The target was a thioredoxin-like domain-containing protein from Paracoccus thiocyanatus.

Target sequence: MYKFCRQSFRLKQLSGPWFAALLVLLAGSWGAAAAELRLLMFEQPGCIYCARWDAEIAPQYPLTDEGKAAPLRRLQFRDPVPPELELDRPVTFTPTFVLLDGNVEAGRLEGYPGEDFFWPLLARLIAGTETAH

Starting antibody Fv, numbered sequentially along each chain: VH: EVQLVQSGAEVKKPGESLKISCKGSGYTSTKYFVSWVRQMPGKGLEWMGFINIEYSTTNYAPSFQGQVTISADKSISTAYLQWSSLKASDTAMYYCAREGNYNFPVGLASWGQGTLVTVSS VL: DIQMTQSPSSLSASVGDRVTITCRASQSIDDDLAWYQQKPGKAPKLLIYAASSLQSGVPSRFSGSGSGTDFTLTISSLQPEDFATYYCQQSFYNPLTFGQGTKVEIK

A model of the two together, with the target as the first chain:
Amino acid sequence: MYKFCRQSFRLKQLSGPWFAALLVLLAGSWGAAAAELRLLMFEQPGCIYCARWDAEIAPQYPLTDEGKAAPLRRLQFRDPVPPELELDRPVTFTPTFVLLDGNVEAGRLEGYPGEDFFWPLLARLIAGTETAH
Amino acid sequence: EVQLVQSGAEVKKPGESLKISCKGSGYTSTKYFVSWVRQMPGKGLEWMGFINIEYSTTNYAPSFQGQVTISADKSISTAYLQWSSLKASDTAMYYCAREGNYNFPVGLASWGQGTLVTVSS
Amino acid sequence: DIQMTQSPSSLSASVGDRVTITCRASQSIDDDLAWYQQKPGKAPKLLIYAASSLQSGVPSRFSGSGSGTDFTLTISSLQPEDFATYYCQQSFYNPLTFGQGTKVEIK
Repeated sequence: MYKFCRQSFRLKQLSGPWFAALLVLLAGSWGAAAAELRLLMFEQPGCIYCARWDAEIAPQYPLTDEGKAAPLRRLQFRDPVPPELELDRPVTFTPTFVLLDGNVEAGRLEGYPGEDFFWPLLARLIAGTETAH
Repeated sequence: EVQLVQSGAEVKKPGESLKISCKGSGYTSTKYFVSWVRQMPGKGLEWMGFINIEYSTTNYAPSFQGQVTISADKSISTAYLQWSSLKASDTAMYYCAREGNYNFPVGLASWGQGTLVTVSS
Repeated sequence: DIQMTQSPSSLSASVGDRVTITCRASQSIDDDLAWYQQKPGKAPKLLIYAASSLQSGVPSRFSGSGSGTDFTLTISSLQPEDFATYYCQQSFYNPLTFGQGTKVEIK
């Protein structure tokens, strides 16, 4: 499962016209009903995909609409998960991004697919919380 | 056609500073990671770190952290490797290399010709 | 750091021979492995990425296989221009690391 999720995400989901269609949805969903959201990033030393995310997403993240709606919280993969958090399943892969609505997992991205795919995937997760509210 | 052209060979003395360059051409995007790779005489390849040209953000191999500075000027598609104080043990061939895909790491598809740095008293 | 161990360190073979080089990672790197060819005085050249994907412009006599910790580069019919040193490289962990190299000599 861990290896399959990572390989499938890297190999099968990194190409195609997805990117353009997803970007159109971002502006319409955000401003009306945002919950108290937070984006968890589970990371570890020696994670090259974490280093790539830090190089190209982290500097801009707090300046974006997504980052303002869901501020980043970093957690170490090997540390115990804070007991107040209600995750759908254990984290087995880094980087793993978990969108929290309060303390409850609203969705996740397992892995970092590159800059062009990260943003529309995150926007879909955030839009999903507006529907739930 | 993607090309990486490095600055010419250098002969230096211990304690001197040096900055070598790697200029990219044949593409219009600065959204690439450029790696620096060291090859000591008669030895294998050592990855030193990478830089994202667009954002000038770096990641160093631990053994090179604080030993060199990697930088970029995206306006001229150029990456740099620099030493503030060279040592004789810095004598090596230095390559720059670029990944073939921005979003998915597909290996170092393009390489510069190398810059030979010789540091001797 | 992830140690990449190549075997053999050198070999001699005749034109037309099938050559196999192995690379072992000290931990699983999934399929994030590349193979490079380096000729004396030249920069390395990418042959294989993602363990088994052939780089554009590389002859089809080169192939790669493996996942996890054990990887293989195969040259199906050795040509005179294949005299070189071959390196594997993992890109799953920071720092990226190369194998120590395998020198292939043509008799």

All structures here were computed, and every effect on binding was inferred from them rather than measured.

The first design made the mutation heavy E99D in CDR-H3, and predicted affinity fell. Heavy E99 had formed a salt bridge with R52, on a target helix, whereas the aspartate held no steady contact with the target. Aspartate keeps the charge but is a methylene shorter, so it probably could not reach the arginine. Contacts gained elsewhere, including a salt bridge from light D32 to target K3, did not make up the difference. The starting design remained the parent sequence.

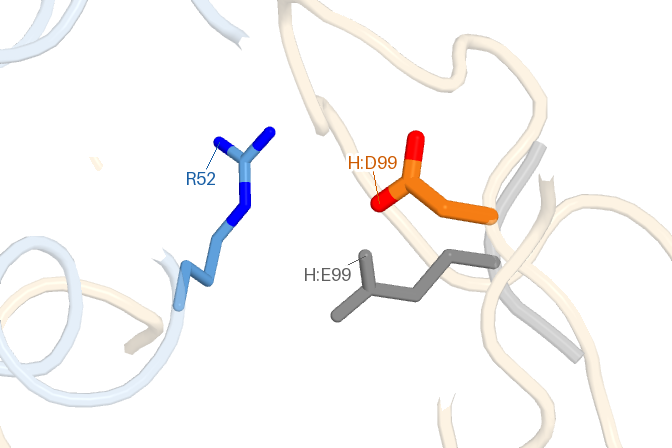
Heavy E99D beside target R52, with the old side chain in gray, the new one in orange and target residues in blue. Dashes in these pictures mark polar contacts in a single prediction; a bond that most other predictions lack is treated as absent in the text.

With heavy F50T, in CDR-H2, the antibody was far less likely to bind, by the model. The phenylalanine had rested against target I48 and R52. The threonine variant could not be placed on the target with confidence, so there were no new contacts to interpret. A small polar side chain plausibly left a gap where the ring had covered the isoleucine and the arginine's aliphatic stem. Heavy F50 stayed.

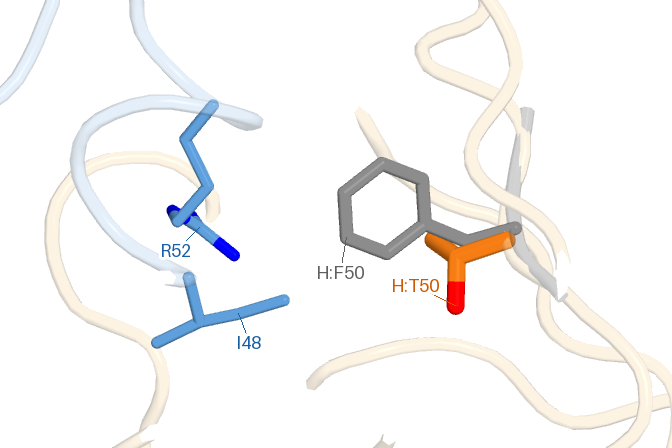
Heavy F50T laid onto the earlier design's pose, with target I48 and R52.

Pairing heavy F104G in CDR-H3 with light D32Y in CDR-L1 lowered predicted affinity. Heavy F104 had made no steady target contact, and the glycine only grazed target Y2 and Y49. Light D32 had hydrogen-bonded to target Y49, while the tyrosine simply lay against it, and the antibody's pose shifted. The lost hydrogen bond or a more flexible CDR-H3 could have been responsible, but neither mutation was tested alone. Both were dropped.

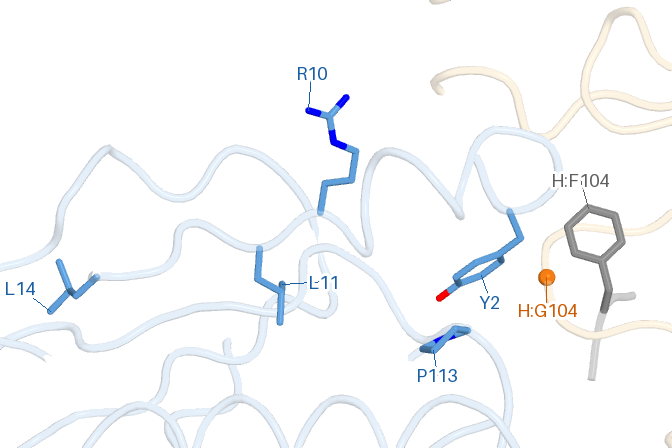
Heavy F104G with target Y2, R10, L11, L14 and P113.

Predicted affinity rose with light Y93W in CDR-L3. The tyrosine had only brushed target G46 and I48, but the tryptophan packed against C5, Q44, G46 and C47, all in target loops. Its larger, flat ring probably covered surface that tyrosine had left open.

The pose also moved. Light D31 and D32 gained salt bridges to target K3, and light F92 settled against C5. The heavy chain gave up the packing of F50 on target R52, the hydrogen bond from N52 to target E56, and the packing of N103 on target F117. The benefit may therefore have come partly from the light chain seating differently. This design became the parent sequence.

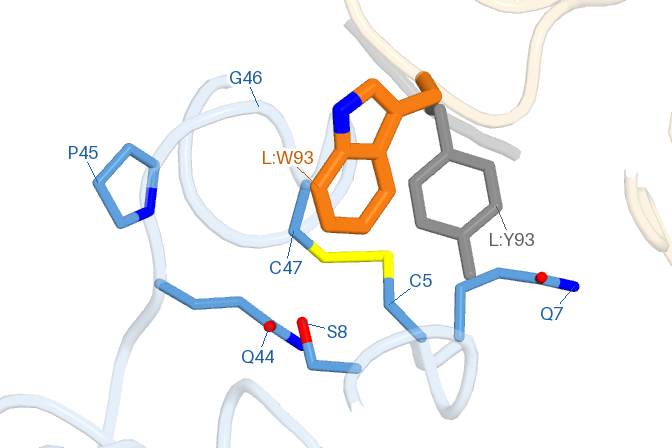
Light Y93W with target C5, Q44, G46, C47 and nearby residues.

The next design combined heavy K31R in CDR-H1 with heavy Y55F in CDR-H2, and its predicted affinity was higher. Heavy K31 had packed against target E115 and formed a salt bridge with it, and the arginine kept the salt bridge. Heavy Y55 had packed on target E56, Q60 and E115, with hydrogen bonds to the last two. Phenylalanine lost those bonds and lay along E56, P59 and Q60 instead, while heavy F50 regained its contact with target R52.

A plain ring may suit the nonpolar face of the proline, and arginine's broad charged group pairs well with a carboxylate. Since the mutations came together, neither could be given the credit. Both were carried forward.

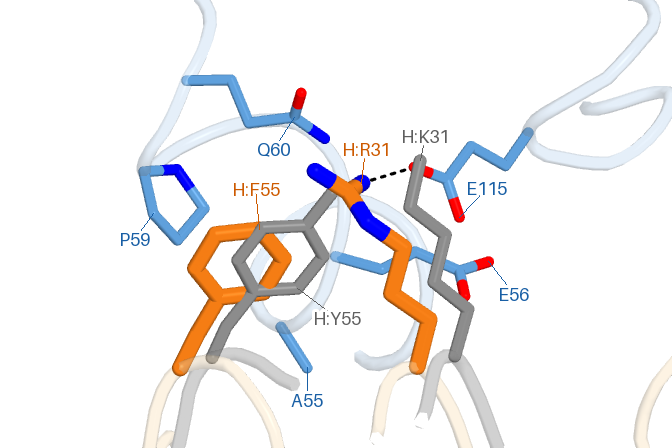
Heavy Y55F and K31R with target A55, E56, P59, Q60 and E115.

Light W93N sent predicted affinity down sharply. Where the tryptophan had covered target C5, Q44, G46 and C47, the asparagine made only glancing contact with G46, C47 and I48. The pose shifted, and neighboring light F92 lost its backbone hydrogen bond to target I48. Together with the tyrosine result, this suggested that the position needed a broad ring, which may also have helped hold CDR-L3 against the target backbone. The parent sequence kept light W93.

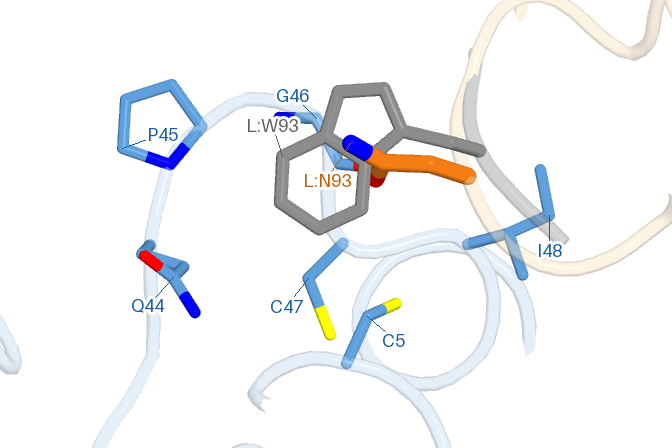
Light W93N with target C5, Q44, P45, G46, C47 and I48.

One position over, light F92M made the antibody more likely to bind, by the model. Both residues packed on target C5 and formed the same backbone-to-backbone hydrogen bond with I48, so the contacts did not explain the gain. A flexible methionine may have fitted beside the cysteine more easily than a rigid ring, but that was only a guess. The mutation joined the parent sequence.

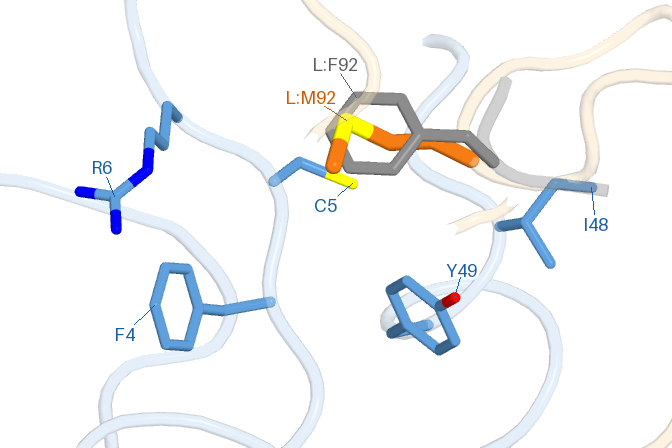
Light F92M with target F4, C5, R6, I48 and Y49.

Heavy N103P, in CDR-H3, left predicted affinity about the same. In the parent sequence the asparagine leaned on target F117, while the proline only skimmed G114. That packing apparently contributed little, and the loop seemed to tolerate proline's restricted backbone. The mutation was not kept.

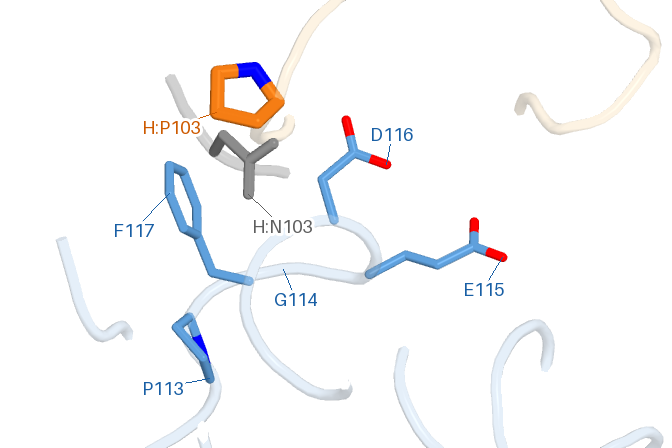
Heavy N103P with target P113 through F117.

For heavy F50Y, predicted affinity was far lower. The parent's phenylalanine packed on target R52, and adding just a hydroxyl left the model unable to settle on a reliable complex. There may have been no room for the extra atom, or no hydrogen-bond partner for it once buried. With threonine also faring badly, the position appeared to need a nonpolar side chain close to phenylalanine in size. Heavy F50 was retained.

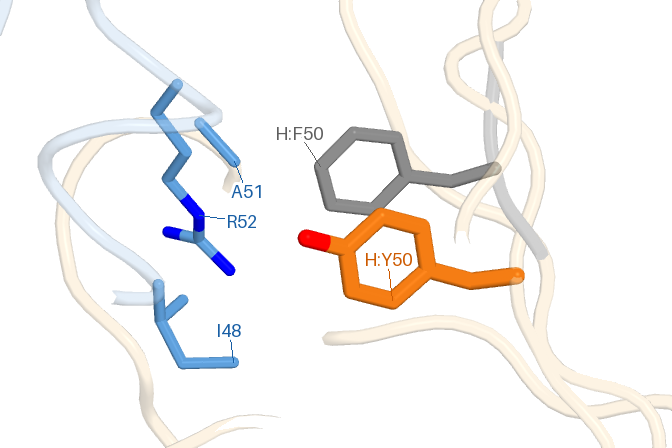
Heavy F50Y with target I48, A51 and R52.

Predicted affinity was essentially unchanged by heavy Y102W in CDR-H3. This tyrosine had hydrogen-bonded to target R52, E56 and E115 in the starting design, but it had no steady contact in the current parent sequence. Tryptophan reached target D116, and heavy F50 and F104 picked up packing on target A51 and M1. An indole against a charged aspartate probably offers little hydrophobic benefit, and the parent sequence stood.

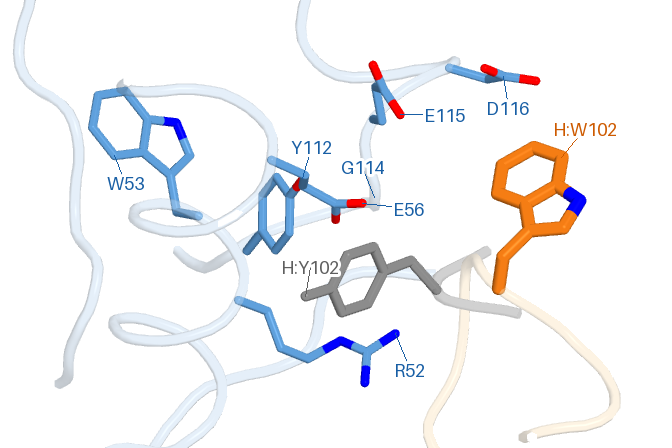
Heavy Y102W with target R52, E56, E115, D116 and nearby residues.

A design carrying heavy F55W and, in CDR-L3, light S91Y was less likely to bind, by the model. The tryptophan kept the phenylalanine's packing on target E56, P59 and Q60 and added a hydrogen bond to the E56 backbone. Light S91 had scarcely met target I48 and Y49, whereas the tyrosine hydrogen-bonded to Y49 through its own backbone. CDR-H3 gained some packing as well.

These added contacts did not account for the decline. Either larger side chain might have crowded its surroundings, but their effects could not be separated. Neither was carried forward.

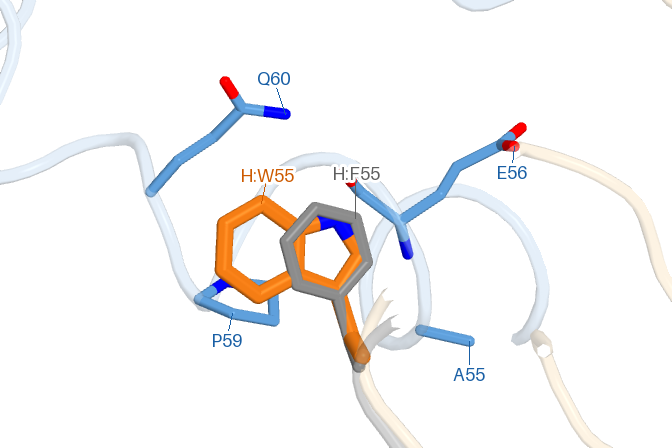
Heavy F55W with target A55, E56, P59 and Q60.

Predicted affinity also fell with heavy N59W in CDR-H2. The asparagine and the tryptophan both packed on target A51, so the much larger side chain found no new partner. The contacts gave no clear cause, though an alanine on a helix offers little surface for an indole to cover. Heavy N59 stayed.

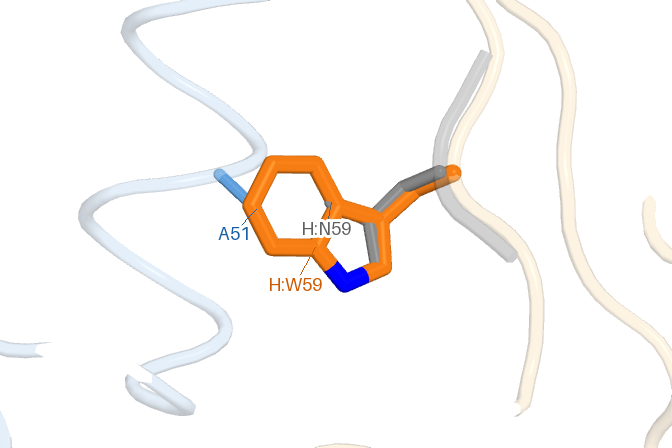
Heavy N59W with target A51.

Heavy Y102I made no real difference to predicted affinity. The tyrosine had no steady contact to lose, and the isoleucine came only lightly against target R52 and D116. With tyrosine, tryptophan and isoleucine performing alike, this side chain seemed to carry little of the interface in this pose. The parent sequence was left as it was.

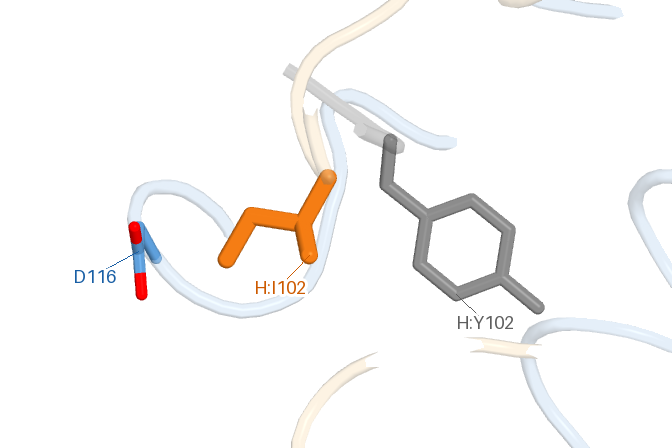
Heavy Y102I near target D116, with the old binder laid onto the new pose.

With heavy N103V, predicted affinity again held level. The asparagine's packing on target F117 disappeared, and the valine made no lasting contact in its place. As with proline, this suggested that the F117 contact was dispensable. The mutation was not adopted.

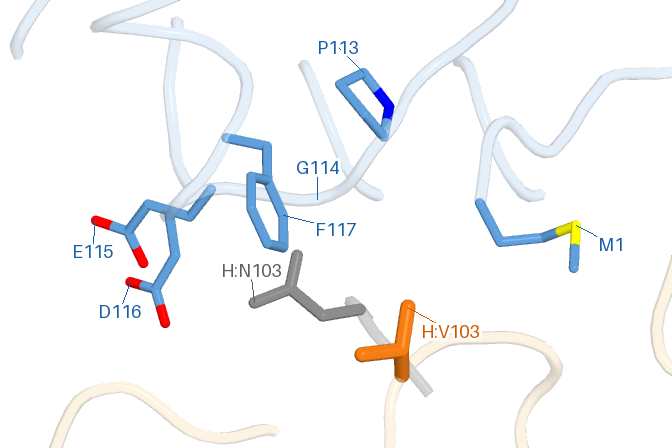
Heavy N103V with target M1 and P113 through F117.

The best design overall carried heavy K31R and Y55F together with light F92M and Y93W. Its predicted affinity was far higher than that of the starting design, and its interface was modelled with confidence.

Final sequence: VH: EVQLVQSGAEVKKPGESLKISCKGSGYTSTRYFVSWVRQMPGKGLEWMGFINIEFSTTNYAPSFQGQVTISADKSISTAYLQWSSLKASDTAMYYCAREGNYNFPVGLASWGQGTLVTVSS VL: DIQMTQSPSSLSASVGDRVTITCRASQSIDDDLAWYQQKPGKAPKLLIYAASSLQSGVPSRFSGSGSGTDFTLTISSLQPEDFATYYCQQSMWNPLTFGQGTKVEIK

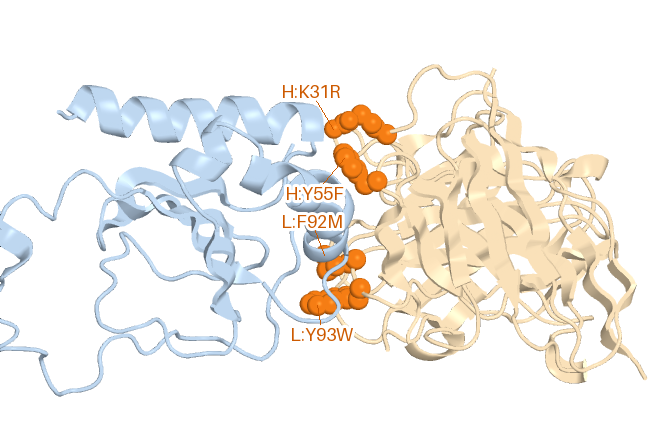
The whole final complex, with the target in pale blue, the antibody in pale orange and the side chains that differ from the start as orange spheres.

Against this target, the predictions favored a close fit to the helical stretch from I48 to Q60 and the loops beside it. Target R52 was best served by a full-length glutamate at heavy 99 and a phenylalanine at heavy 50. The loop surface around target C5, Q44, G46 and C47 favored tryptophan at light 93, with methionine next to it at light 92. Backbone hydrogen bonds from light M92 to target I48 and from light N94 to target G46 held that loop in the final model.

Arginine at heavy 31, facing target E115, and phenylalanine at heavy 55, over target P59, were favored as a pair. The final model also placed heavy F33 on target R52, A55 and E56, light L96 on target I48, and the aspartates at light 30 to 32 against target K3 and R6, though none of these was tested alone.

The predictions argued against shortening heavy E99, putting threonine or tyrosine at heavy 50, shrinking light W93, or placing tryptophan at heavy 59. They also disfavored heavy F104G with light D32Y, and heavy F55W with light S91Y. Heavy 102 and 103 tolerated every substitution tried but gained nothing, and extra contacts alone were no guarantee of higher predicted affinity.